Target, a blue (type 1) copper domain-containing protein from an unclassified Gemmatimonadota bacterium: MPLHLKRFAPWFHGAGRTSVPPAAVAGVAADVRMAIYKFGTDSVTIAAGQAVRWINDDPVEHTVTFDGTEGGSPVLPHNGTFIHRFDKPGRYTYHCTPHPFMKGVVIVK

Starting minibinder: QTKRVRVRARRENGRYRFSARDLDTGRPYELDDDLEPSVDGDILILTNKRAGSTTYYAPQGSDDDELFFDVTIPVR

Modelled complex:
Amino acid sequence: MPLHLKRFAPWFHGAGRTSVPPAAVAGVAADVRMAIYKFGTDSVTIAAGQAVRWINDDPVEHTVTFDGTEGGSPVLPHNGTFIHRFDKPGRYTYHCTPHPFMKGVVIVK
Amino acid sequence: QTKRVRVRARRENGRYRFSARDLDTGRPYELDDDLEPSVDGDILILTNKRAGSTTYYAPQGSDDDELFFDVTIPVR
Repeated sequence: MPLHLKRFAPWFHGAGRTSVPPAAVAGVAADVRMAIYKFGTDSVTIAAGQAVRWINDDPVEHTVTFDGTEGGSPVLPHNGTFIHRFDKPGRYTYHCTPHPFMKGVVIVK
Repeated sequence: QTKRVRVRARRENGRYRFSARDLDTGRPYELDDDLEPSVDGDILILTNKRAGSTTYYAPQGSDDDELFFDVTIPVR
């Protein structure tokens, strides 16, 4: 496939776009909205092999930055999204890097 | 303990070759062997074998025959 073809607007890229990609792409089992400097559902539980989608509803930039070895999102602008699949059971805490008081957890059974 | 990195994916001979640069310094960055990149369509799929997880990144853009993606990865 030629690299000069833009097949799709970036699903997780928020450079002025307002679209939210379909959750089915990665088997998303939960949505977490970031609003008013909070993760709206700051504790979610999913099964191993499922994913979580984060959506930034704030006008300011946020990140999803895992506290462990998972890495994290790019900077997410307004309406930016991020999808992460968890293949191992465990407790995965995270925060927003520019706003470290914003905290959440994904529990994977 | 994360690093911001730009991953470039160039299509060569029916496969993608990956290279990366540190977004803070601009220097070449070597991805850890535990991080396995692949591309499906124009989505970067980054499997983290140490964490047991997979992250999906939309492209930041493209030049010539490359896609590029901004990612946040753990530091070893």

The site centres on the target's F82–R85 strand and nearby loops. Binder residues 52–56 run alongside that strand, pairing backbone to backbone, while binder T72 pairs with target G72. All structures and binding effects here are computed, so however plausible they look, none has been measured.

Each mutant is compared with the reference, the best design up to that point. Mutations are always in the binder.

What does the loop mutation D42→N do?

Prediction: The modelled interaction gets weaker. D42 rests against target F8, while the mutant has no reliable pose. Asparagine is nearly the same shape, so the lost charge may matter, though the F8 contact doesn't explain why.

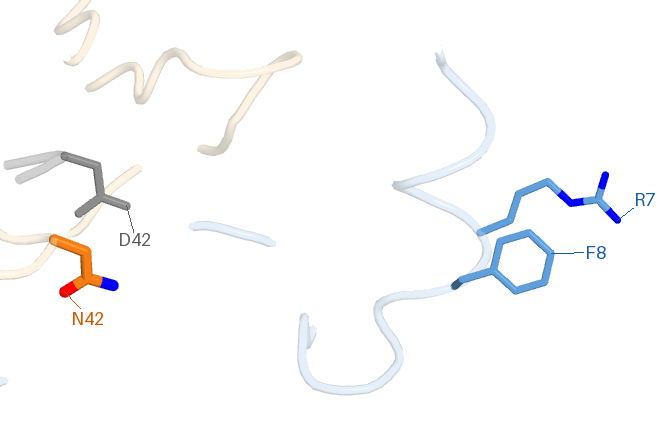
Binder D42→N near target R7 and F8, with the old side chain gray, the new one orange and target residues blue. Throughout, dashed lines are the polar contacts of just the one model drawn; the text follows the consensus of the predictions, so the two can differ.

How about I73→N, on a strand?

Prediction: Modelled binding weakens. I73 only grazes target G71, yet the mutant cannot be placed with confidence. A polar side chain may support this strand less well than a branched, hydrophobic one.

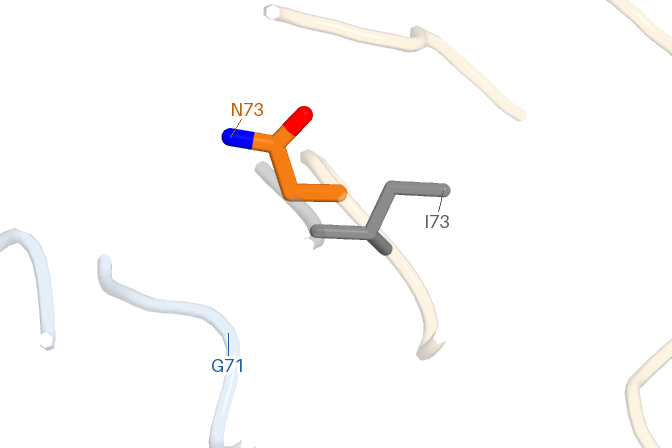
I73→N beside target G71.

What happens with D42→W?

Prediction: The computed interaction is weaker. A large aromatic ring might seem a natural partner for target F8, but no dependable pose emerges. Like asparagine, tryptophan removes the negative charge.

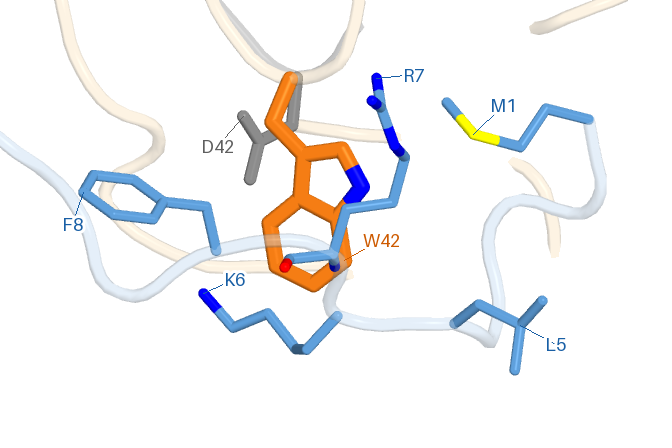
D42→W, overlaid on the reference pose near target K6, R7 and F8.

And two strand mutations together, A9→W and S62→W?

Prediction: Together they weaken the modelled interaction. Neither original residue touches the target consistently, and the mutant's placement is uncertain. The added bulk could disturb the fold or the docking, but the contacts don't say.

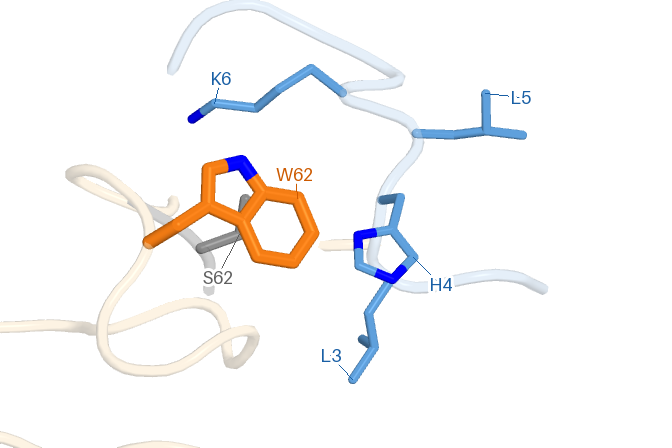
S62→W, overlaid on the reference pose near target L3, H4, L5 and K6.

What about D65→N in a loop, with L67→P on the following strand?

Prediction: The modelled interaction gets much stronger, and this mutant becomes the reference. Neither old residue had a lasting target contact, and N65 still has none. The pose shifts, however, bringing both P67 and binder S62 against target F12. Proline's ring offers a compact nonpolar surface that plausibly suits the phenylalanine, though the two mutations share the credit.

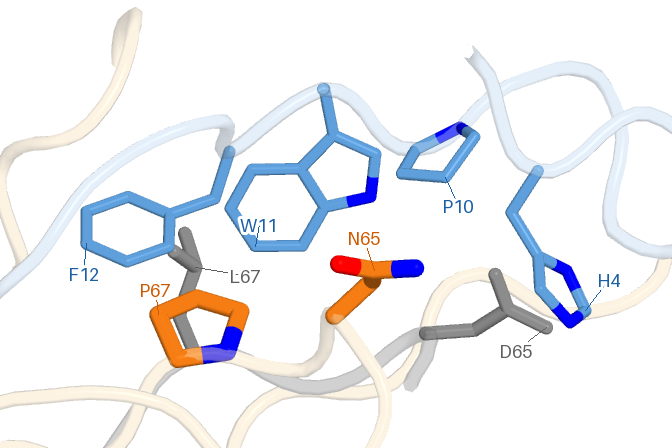
D65→N and L67→P near target P10, W11 and F12, with the old binder overlaid on the new pose.

What comes of pairing D42→E with S62→H?

Prediction: Modelled binding is far weaker. In the current reference, D42 forms a salt bridge with target R17, and both D42 and S62 lie against target F12. The mutant has no trustworthy pose. Glutamate keeps the charge but reaches farther, and histidine is bulkier than serine, so either could spoil a close fit.

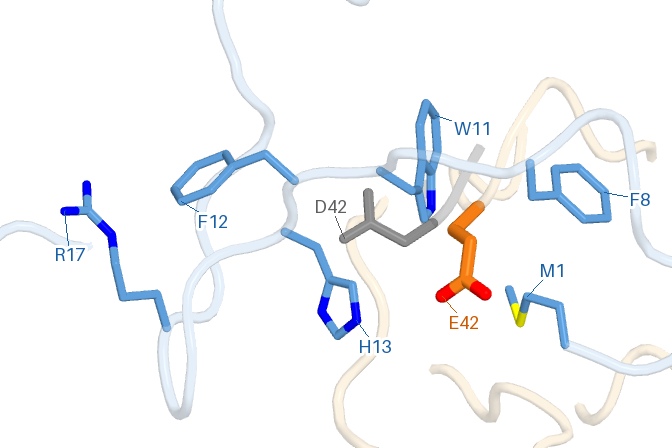
D42→E near target W11, F12 and R17.

How does the loop mutation A58→S fare?

Prediction: It greatly weakens the computed interaction. A58 sits against target R17, and with serine the binder finds no convincing placement. The spot may need a small nonpolar group, with little room or no partner for a hydroxyl.

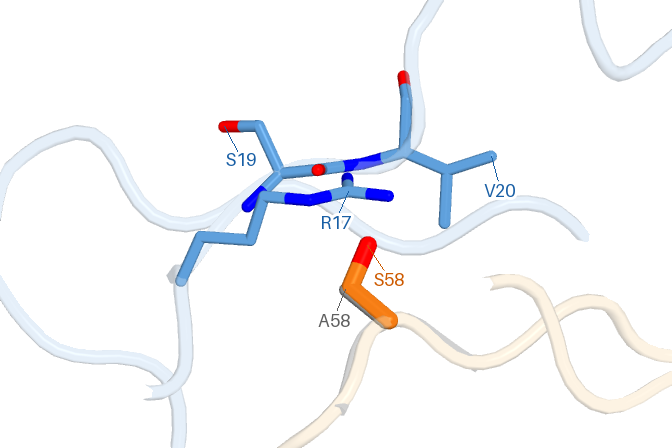
A58→S, overlaid on the reference pose near target R17, S19 and V20.

What follows from the strand mutations Y56→E and E66→D?

Prediction: The modelled interaction gets much weaker, leaving no reliable pose. Y56 covers target V20, V25 and I83, pairs with the I83 backbone and hydrogen-bonds to R85, whereas E66 makes no consistent contact. Putting a charge on that hydrophobic patch is the likelier cause, although it isn't tested alone.

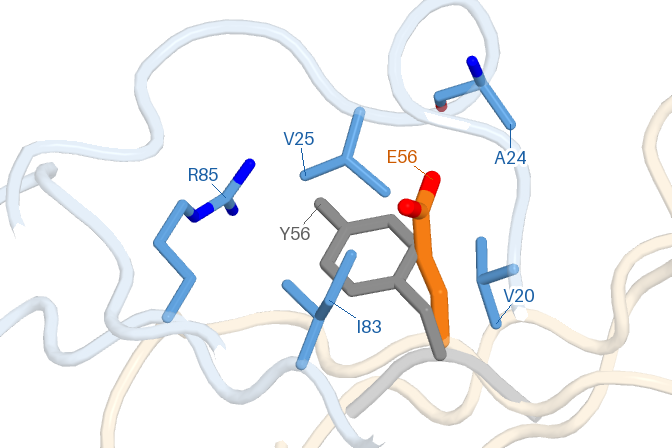
Y56→E, overlaid on the reference pose near target V20, V25, I83 and R85.

What does T55→S do on the pairing strand?

Prediction: The modelled interaction strengthens, and S55 joins the reference. Like threonine, serine leans on target F82 and hydrogen-bonds to H84, so the methyl group appears dispensable. Elsewhere, binder P59 loses contact with target F12. These contacts don't explain the gain.

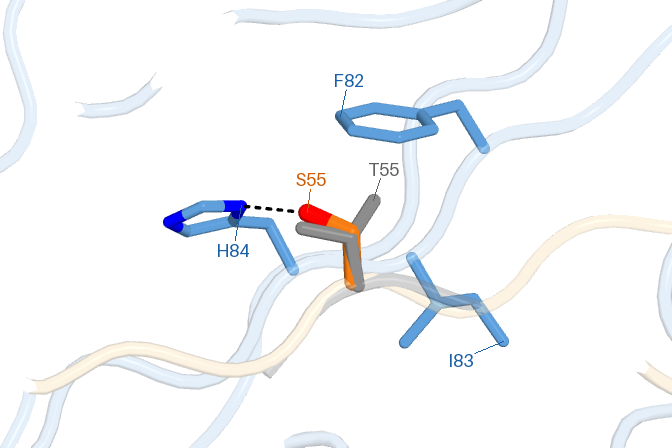
T55→S beside target F82, I83 and H84.

What if the loop mutations P59→E and N65→D are combined?

Prediction: The result is a weaker modelled interaction. E59 keeps the backbone hydrogen bond to target R17 but loses proline's packing against it, and no salt bridge appears. N65, which by now touches target F12, loses that contact on reverting to aspartate. Both spots may prefer uncharged side chains.

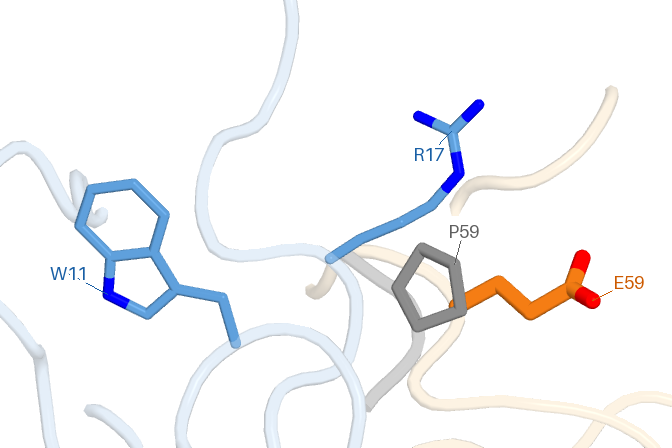
P59→E near target W11 and R17.

How does D42→N behave alongside P67→V?

Prediction: Computed binding gets weaker. Neutral N42 gives up the salt bridge to target R17, and V67 lacks proline's contact with target F12. Binder A58 and P59 also let go of R17, suggesting that these contacts depend on one another.

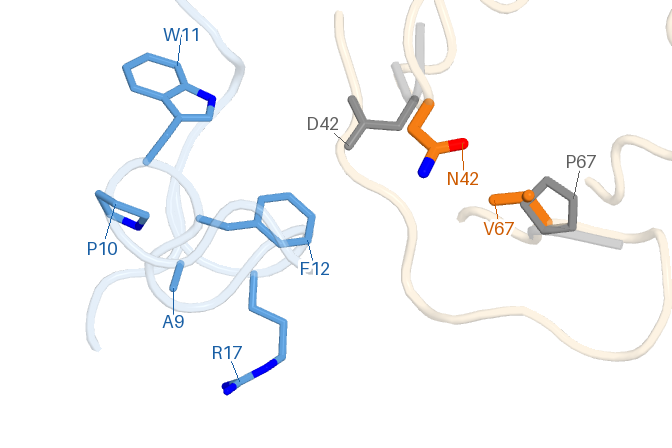
D42→N and P67→V near target W11, F12 and R17.

What about I43→F together with K49→F?

Prediction: This pair weakens the modelled interaction. I43 lies on target V20 and P21, whereas F43 lies on P21 and P22 in a shifted pose. Position 49 only brushes target K88 either way. Binder Y56 gains a contact with target A26, but D42, A58 and P59 lose their hold on target R17. The larger ring at 43 may be pushing that loop out of place.

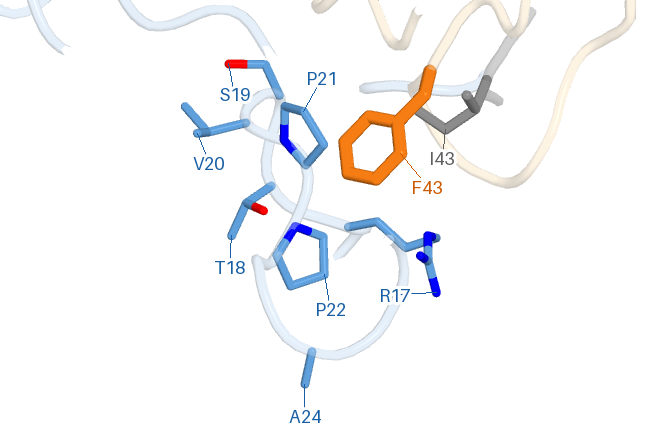
I43→F near target R17, V20, P21 and P22.

What is the effect of A51→K, in a loop?

Prediction: A much weaker interaction is computed. Alanine nestles against target E70, but lysine, despite its complementary charge, instead touches and hydrogen-bonds to T69. Binder N48 loses its bond to the T69 backbone, S53 switches from target H84 to E70, and A58 picks up target T18. The long side chain seems to disrupt a better arrangement than the one it creates.

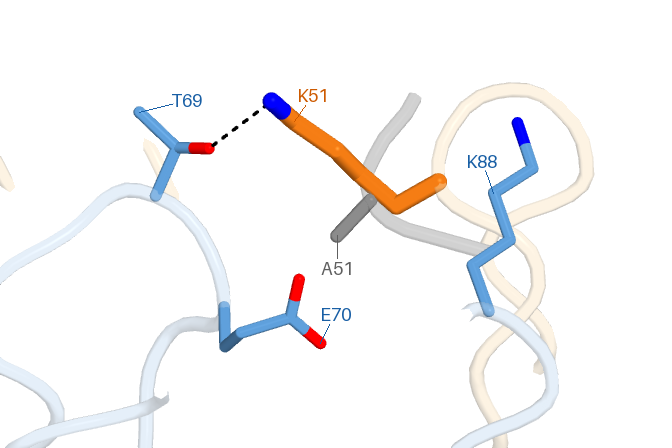
A51→K near target T69, E70 and K88.

How do the strand mutations Q60→A and I73→V fare?

Prediction: The modelled interaction gets stronger, and both enter the reference. Position 60 still skims target A15 and G16, though no longer G14, and V73 grazes target G71 as isoleucine did. Unlike asparagine, valine keeps position 73 branched and hydrophobic. The contacts neither explain the gain nor show which mutation provides it.

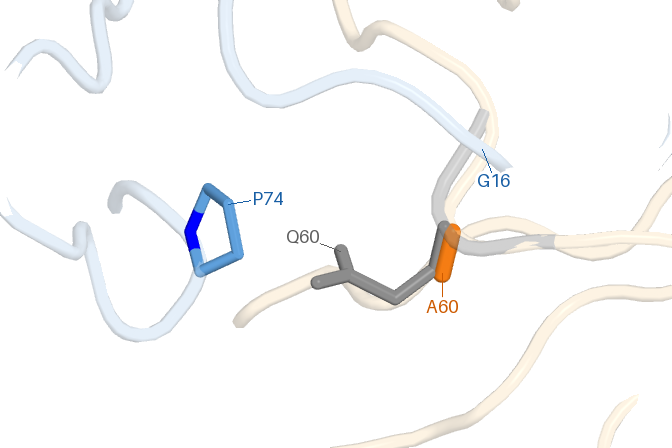
Q60→A near target G16 and P74.

What happens with G61→M, on a strand?

Prediction: Modelled binding becomes far weaker. Glycine lies lightly along target G14, A15 and G16, while methionine leaves that stretch and makes only glancing contact with F12. Having no side chain probably lets the two backbones approach closely.

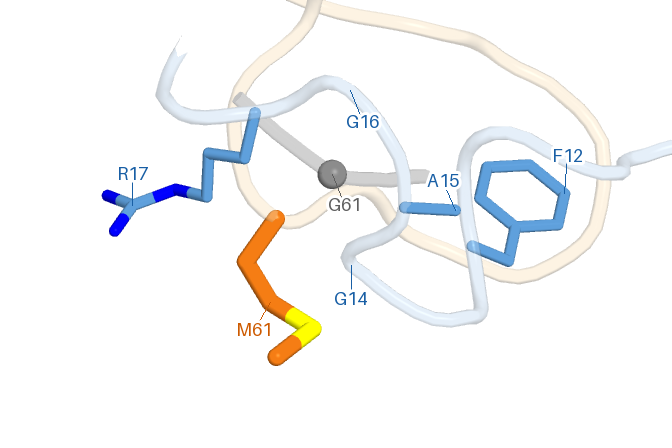
G61→M near target F12, G14, A15 and G16.

And D42→N combined with K49→R?

Prediction: The modelled interaction weakens. N42 rests on target W11 instead of forming a salt bridge with R17, while R49, like lysine, hardly reaches target K88. Binder I43 and Y56 come off target V20, and S62 comes off F12. The lost charge is the likelier cause, since D42→N also hurt alone, albeit in the earlier pose.

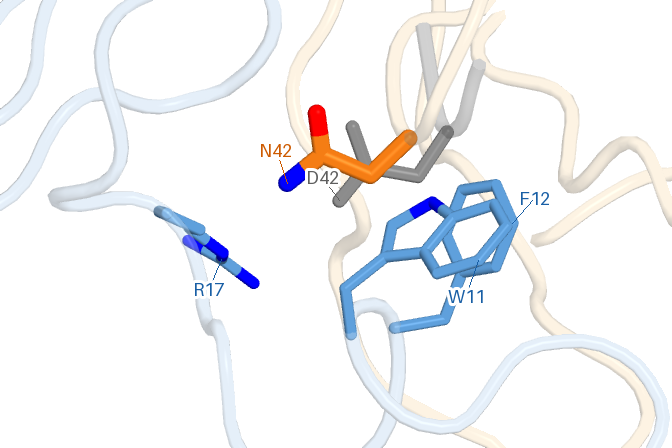
D42→N near target W11, F12 and R17.

The best design overall carries T55→S, Q60→A, D65→N, L67→P and I73→V. It has a confidently modelled interface and is predicted to bind far more strongly than the starting design.

Its sequence: QTKRVRVRARRENGRYRFSARDLDTGRPYELDDDLEPSVDGDILILTNKRAGSTSYYAPAGSDDNEPFFDVTVPVR

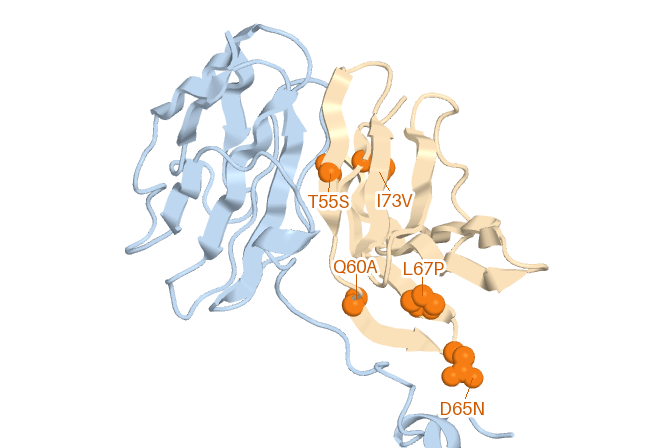
The final complex, with the target pale blue, the binder pale orange and side chains that differ from the start as orange spheres.

For this target, the predictions favor a binder strand at 52–56 paired with target I83, R85 and D87. Small hydroxyl side chains at 53–55 hydrogen-bond to target H84 and R85, tyrosine at 56 covers V20, V25 and I83, and I43 adds hydrophobic contact with V20. Alongside, binder N48, Y57 and T72 hold the backbone of the target's T69–S73 loop.

Around target F12 and R17, they favor aspartate at 42 for the salt bridge, alanine at 58, proline at 59 and glycine at 61. Serine at 62 and asparagine at 65 sit against F12, with proline nearby at 67, though evidence for these and for P59 comes from paired mutations.

They disfavor removing the charge at 42, lysine at 51, a polar group at 58 or 73 and bulk at 61. Less certainly, they also argue against a charge at 56 and larger side chains at 43 or 62.